Interviewer: Which surface of the Bacillus subtilis regulatory protein MgsR does this antibody Fv cover?

Target: MEQQLTFYSYPSCTSCRKTKHWLKAHQIEFNERHLFRETPTREELKYILSLTTEGIDEILATRSQTFKNLNLNIEEMTVNEVLELLIEKPKLLRRPILVDNKKLVIGYNPGELLKLSKKKTVHQSA

Starting design: VH: QVQLVQSGAEVKKPGASVKVSCKAFGYTNNYNRMHWVRQAPGQGLEWVGWIDAFLDLINYAQKFQGRVTMTRDTSISTAYMELSRLRSDDTAVYYCARALFGKRGSYIWGQGTMVTVSS VL: DIQMTQSPSSVSASVGDRVTIACRASESINTRLNWYQQRPGKAPQLLIYAASNLASGVPSRFSGSGSGTDFTLTINSLQPEDFATYYCQQKNPSYVTFGGGTKLEIK

Designer: A patch of helices and loops mixing acidic and hydrophobic side chains. Structures and binding effects here are a model's predictions, not measurements. H: and L: mark the binder's heavy and light chains, target residues have no prefix, and numbering is sequential along each chain.

Interviewer: H:F54 rests on V79, and H:L100 grazes D57. Do H:F54A and H:L100K improve complementarity?

Designer: No, predicted binding is about unchanged, so the start remains the working design. Alanine still reaches V79, perhaps making the ring dispensable here, and lysine only grazes D57.

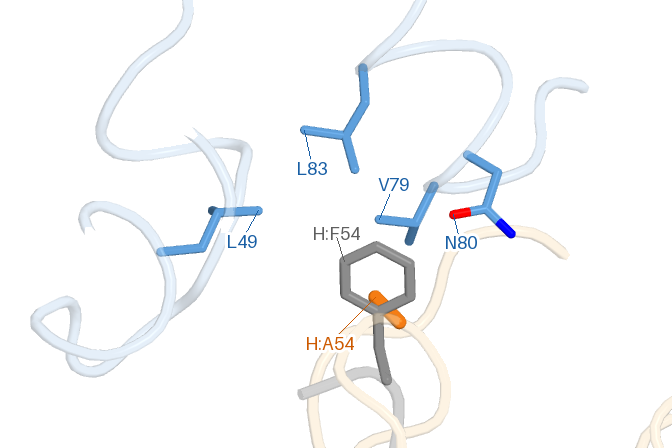
H:F54A beside L49, V79, N80 and L83, with the old side chain gray, the new orange and target residues blue. Throughout, dashed lines are the polar contacts of just the one model drawn; the text follows the consensus of the predictions, so the two can differ.

Interviewer: H:R33 hydrogen-bonds to the backbone of S50, T52 and T53. Does H:R33Y, with H:F54L, weaken the hold?

Designer: Yes, the predicted hold is far weaker, with no reliable pose. Tyrosine probably cannot reproduce arginine's spread of hydrogen-bond donors.

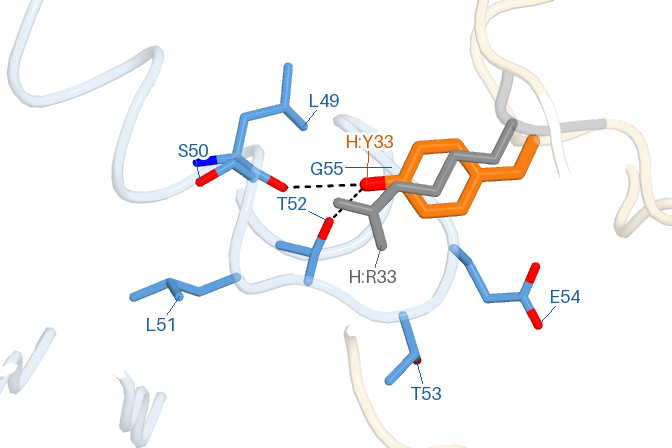
H:R33Y beside target residues L49 through G55.

Interviewer: H:N29 skims E75 and M77 through V79; L:N92 skims T53. Are H:N29Y and L:N92Y an upgrade?

Designer: No, a predicted sideways move. The binder shifts and L:Y92 hydrogen-bonds to E112 and meets K115, without evident benefit.

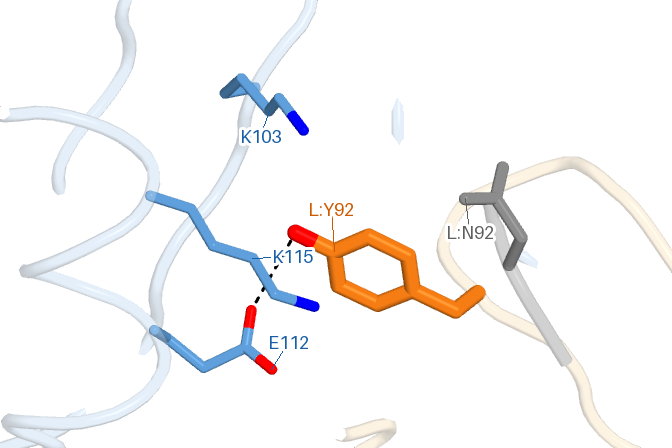
L:N92Y near the target's K103, E112 and K115.

Interviewer: H:N30 has no stable contact, while H:Y107 hydrogen-bonds to E54. Do H:N30Y and H:Y107N improve the fit?

Designer: No, computed binding is similar. Neither new residue engages the target, though bonds elsewhere, including H:Y31 to D57, may compensate.

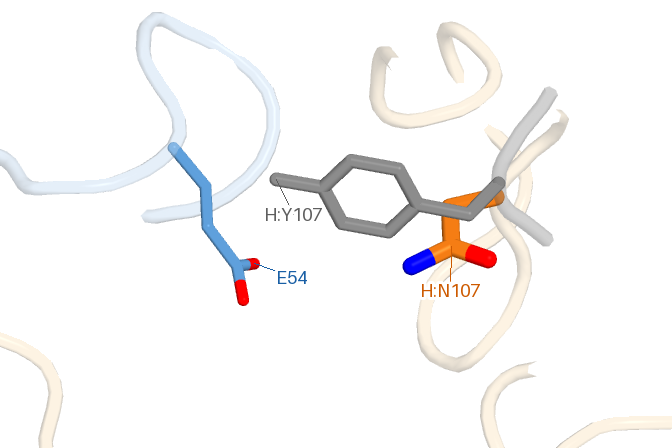
H:Y107N with the target's E54.

Interviewer: H:L55 lies against L49 and S50, and L:R32 pairs with E112. Do H:L55N and L:R32K loosen the hold?

Designer: Yes, the modelled hold weakens, and the pose is uncertain. Lost hydrophobic packing or lysine's shorter reach could be responsible.

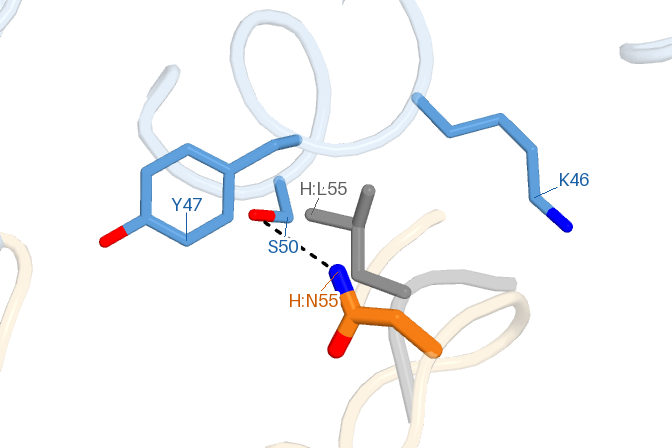
H:L55N near K46, Y47 and S50, with the old binder overlaid on the new pose.

Interviewer: L:P93 touches L51. Is L:P93S an upgrade alongside H:R33T, at the backbone-binding arginine?

Designer: No, a large predicted downgrade, without a dependable pose. Threonine is probably too short for arginine's bonds, though losing proline may also matter.

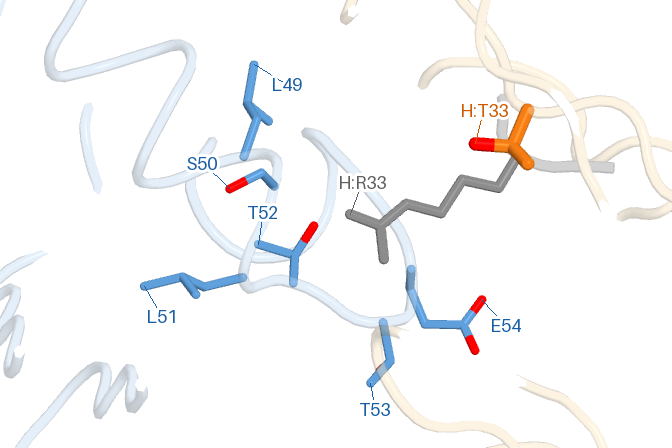
H:R33T beside target residues L49 through E54.

Interviewer: H:N32 brushes E54 through D57; H:S106 has no lasting contact. Do H:N32K and H:S106F improve complementarity?

Designer: Yes, predicted binding improves greatly, making this the working design. H:K32 forms salt bridges with E54 and D57 and bonds to E54's backbone, while H:Y107 releases E54. Positive charge plausibly suits this acidic spot, although H:F106, still without steady contact, may contribute.

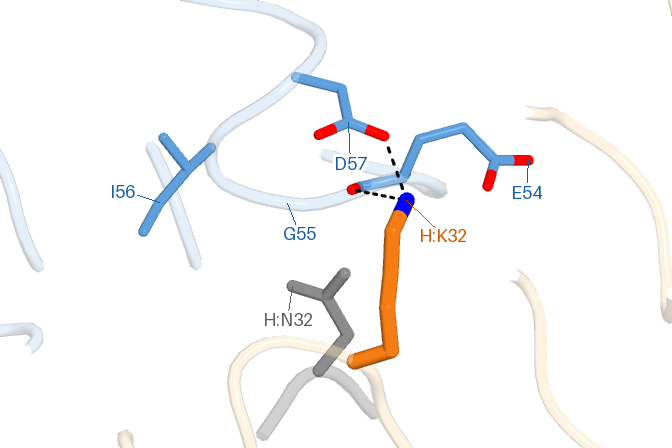
H:N32K beside E54, G55, I56 and D57.

Interviewer: L:K91 touches T53 and, like H:K32, pairs with E54. Do H:K32F and L:K91M reduce the hold?

Designer: Yes, the expected hold drops sharply, and no clear pose emerges. Removing both charges probably leaves E54 poorly matched.

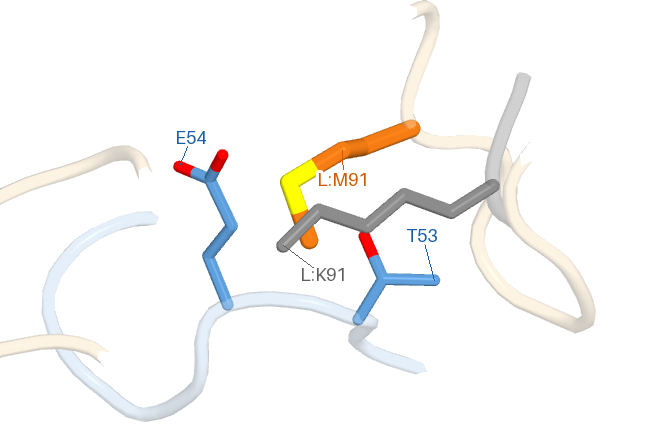
L:K91M beside T53 and E54.

Interviewer: H:K32 bridges E54 and D57; L:R32 pairs with E112 near K115. Are H:K32I and L:R32E an upgrade?

Designer: No, a steep predicted downgrade, with the placement uncertain. Isoleucine cannot form salt bridges, and glutamate may repel E112.

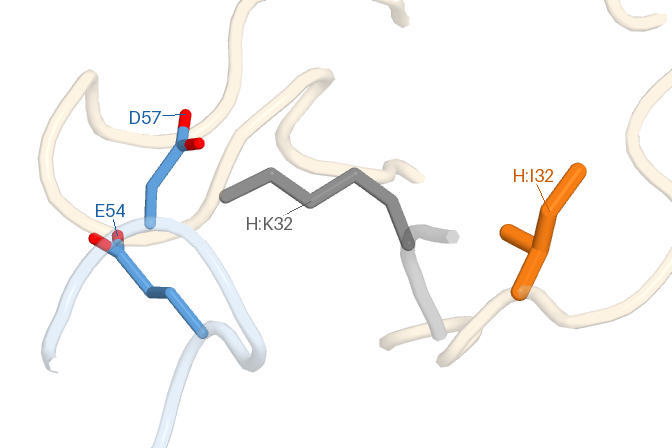
H:K32I beside E54 and D57.

Interviewer: H:F54 now contacts K46, L49, V79 and L83, and L:N30 hydrogen-bonds to E112. Do H:F54I and L:N30Y improve the fit?

Designer: No, computed binding worsens. Isoleucine keeps only V79, and tyrosine trades the hydrogen bond for packing. Since alanine at H:54 is tolerated in the starting design, the ring may matter more now, or tyrosine may carry the cost.

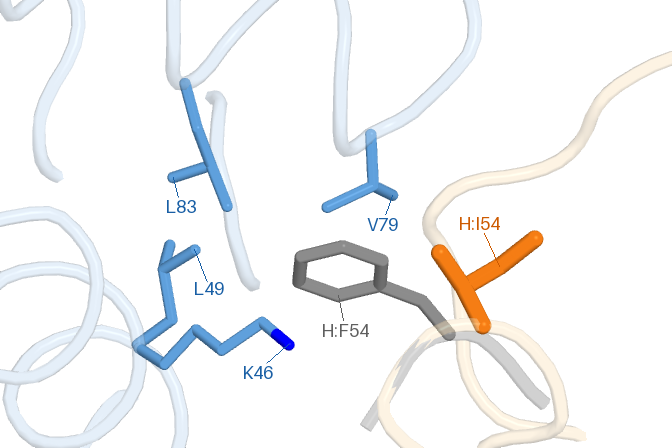
H:F54I among K46, L49, V79 and L83.

Interviewer: H:I58 lacks a steady partner. Does H:I58T weaken the hold when L:N30S replaces the asparagine bonded to E112?

Designer: No, the predicted hold is much the same. Neither new residue makes stable contact, suggesting that bond is dispensable.

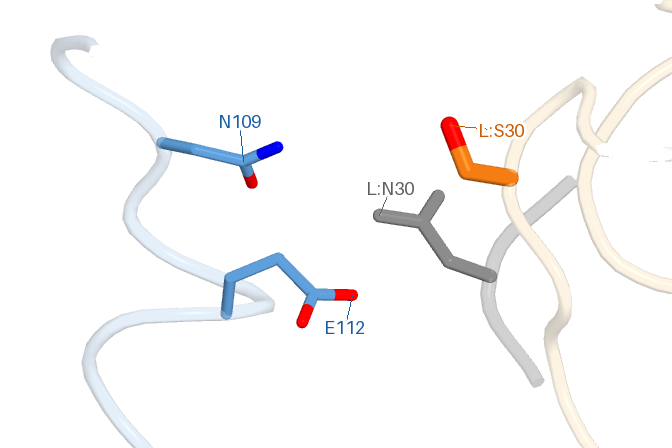
L:N30S near N109 and E112.

Interviewer: Are L:N30Y and L:K91E, replacing partners of E112 and E54 respectively, an upgrade?

Designer: No, a modelled downgrade. Tyrosine hydrogen-bonds to N109, while L:E91 sits near the equally negative E54. Repulsion is plausible, though both designs containing L:N30Y fare worse.

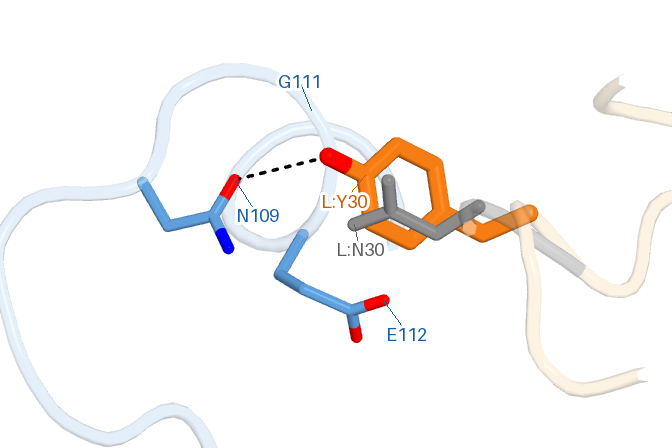
L:N30Y beside N109, G111 and E112.

Interviewer: H:R33 bonds to T52's backbone, and H:F54 covers the V79 patch. Do H:R33M and H:F54Y improve complementarity?

Designer: No, predicted binding is far worse, with no trustworthy pose. Methionine's side chain cannot donate hydrogen bonds, a possible cause.

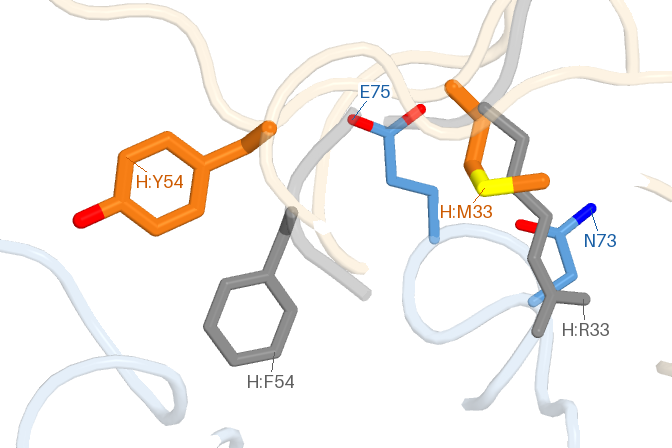
H:R33M and H:F54Y with N73 and E75, the old binder overlaid on the new pose.

Interviewer: H:R104 leans on E54; L:S94 has no regular contact. Do H:R104P and L:S94N reduce the hold?

Designer: No, the predicted hold becomes firmer, and both join the working design. Proline still meets E54, and asparagine finds no stable partner. The contacts don't explain the gain; proline might stiffen the loop.

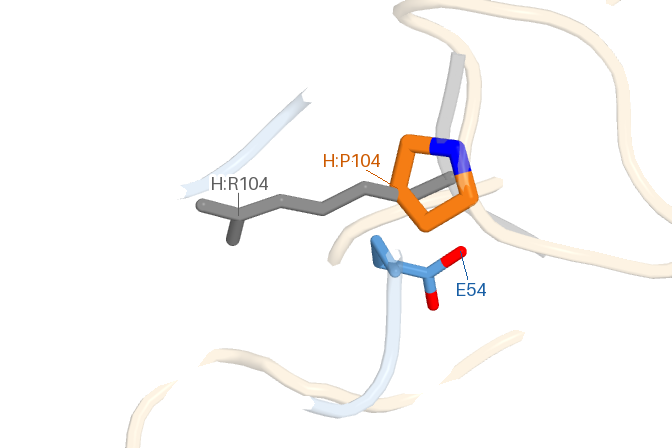
H:R104P beside E54.

Interviewer: H:R33 now bonds to the S50 and T52 backbone, while H:F54 touches K46, V79, N80 and L83. Are H:R33Q and H:F54N an upgrade?

Designer: No, a large computed downgrade. Glutamine keeps the T52 bond and asparagine only V79. The binder shifts and H:K32 loses both salt bridges, suggesting the replaced residues help position it.

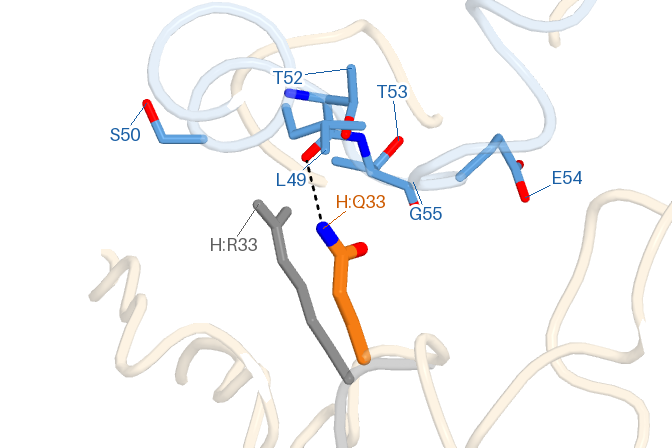
H:R33Q near S50, T52, T53 and E54.

Interviewer: H:L100 grazes D57, and L:T31 lacks stable contact. Do H:L100Q and L:T31D improve the fit?

Designer: No, expected binding hardly changes. Both stay peripheral. H:F101 gains T62, perhaps offsetting the lost salt bridges from H:K32 to E54 and L:R32 to E112.

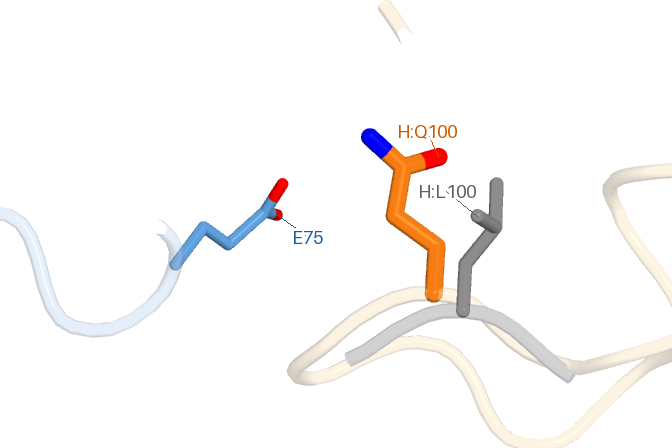
H:L100Q near E75.

Interviewer: H:N29 skims E75 through T78, and L:N30 bonds to E112. Do H:N29M and L:N30K loosen the hold?

Designer: No, the modelled hold is essentially unaffected. Methionine settles against I74, E75 and M77 through V79. L:K30 pairs with E112 as L:R32 lets go, possibly just exchanging partners.

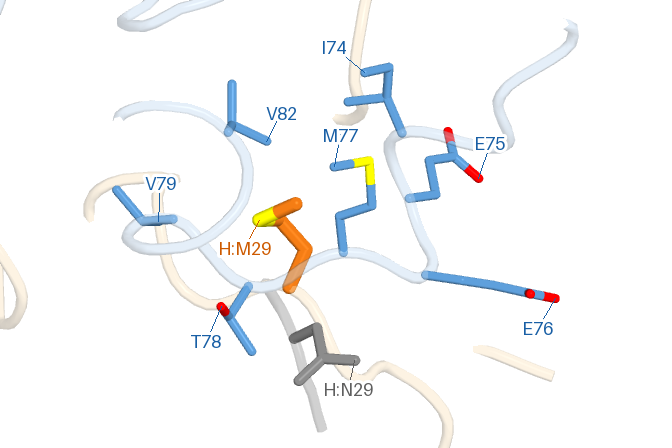
H:N29M beside I74 through V79, and V82.

Interviewer: Are H:K32N and H:R33L an upgrade, replacing the lysine at E54 and D57 and the arginine at S50 and T52?

Designer: No, a large predicted downgrade. Asparagine loses steady contact, leucine only brushes T53 through G55, and the shifted binder loses packing at H:F54. The original pair probably anchors the pose.

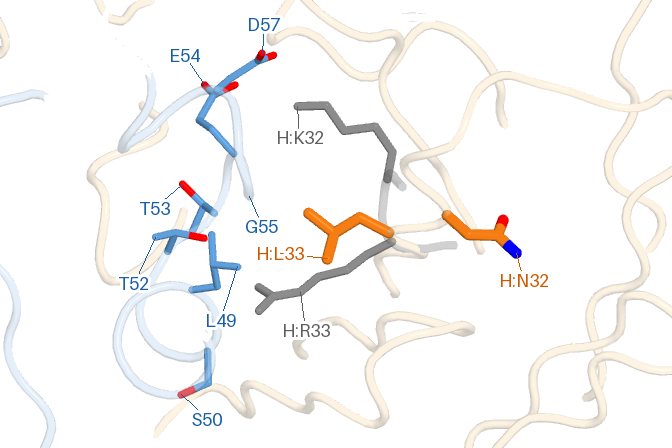
H:R33L and H:K32N near S50, T52, E54 and D57.

Interviewer: H:N29 still skims E75 through T78, and H:I58 has no steady contact. Do H:N29F and H:I58T improve complementarity?

Designer: Yes, predicted binding improves, and both are kept. Neither steadily touches the target, but H:F101 gains T62 and a backbone hydrogen bond to E75. The effect may be indirect, and neither substitution can be credited alone.

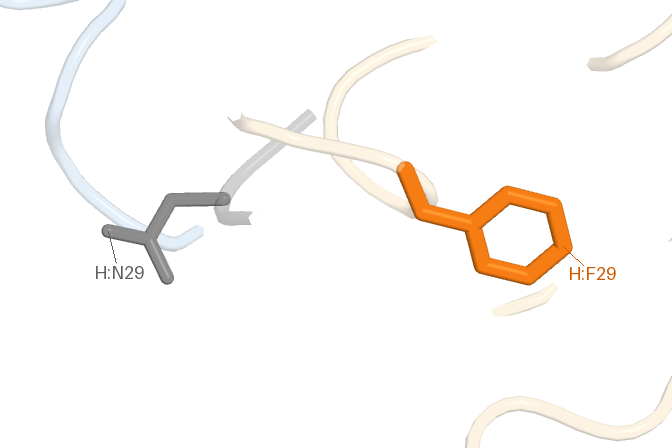
H:N29F, with the old binder overlaid on the new pose and no target residue close enough to draw.

Interviewer: Which design is best overall?

Designer: The one carrying H:N29F, H:N32K, H:I58T, H:R104P, H:S106F and L:S94N. It is predicted to bind far better than the start, with a confidently modelled interface.

Final design: VH: QVQLVQSGAEVKKPGASVKVSCKAFGYTFNYKRMHWVRQAPGQGLEWVGWIDAFLDLTNYAQKFQGRVTMTRDTSISTAYMELSRLRSDDTAVYYCARALFGKPGFYIWGQGTMVTVSS VL: DIQMTQSPSSVSASVGDRVTIACRASESINTRLNWYQQRPGKAPQLLIYAASNLASGVPSRFSGSGSGTDFTLTINSLQPEDFATYYCQQKNPNYVTFGGGTKLEIK

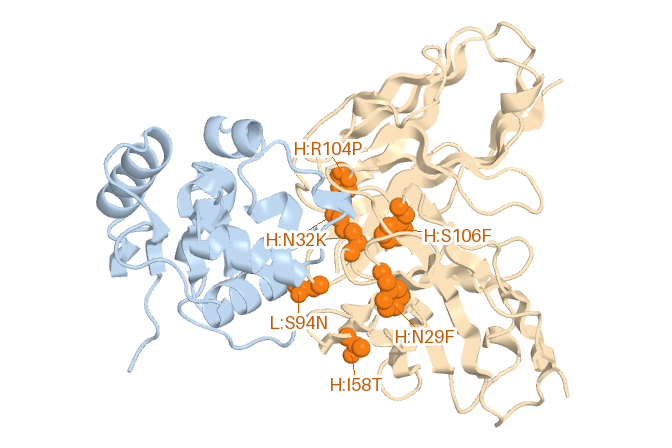
The final complex, target pale blue and binder pale orange, with side chains that differ from the start as orange spheres.

Interviewer: What does this target want from a binder?

Designer: The predictions favor lysines at H:32 and L:91 facing the acidic E54 region, and arginine at H:33 donating hydrogen bonds to the backbone around T52. Hydrophobic side chains flank them: H:F54 on V79 and L83, H:L55 on L49, H:Y31 on I56 and I74, and H:F101 on L60 and I74. Proline suits H:104, while extra contacts around E112 bring no clear gain.

Substitutions come in pairs, so individual blame is an inference. Still, the predictions argue against replacing H:R33, removing the charge at H:32, making H:55 polar, or putting glutamate directly against E54 or E112.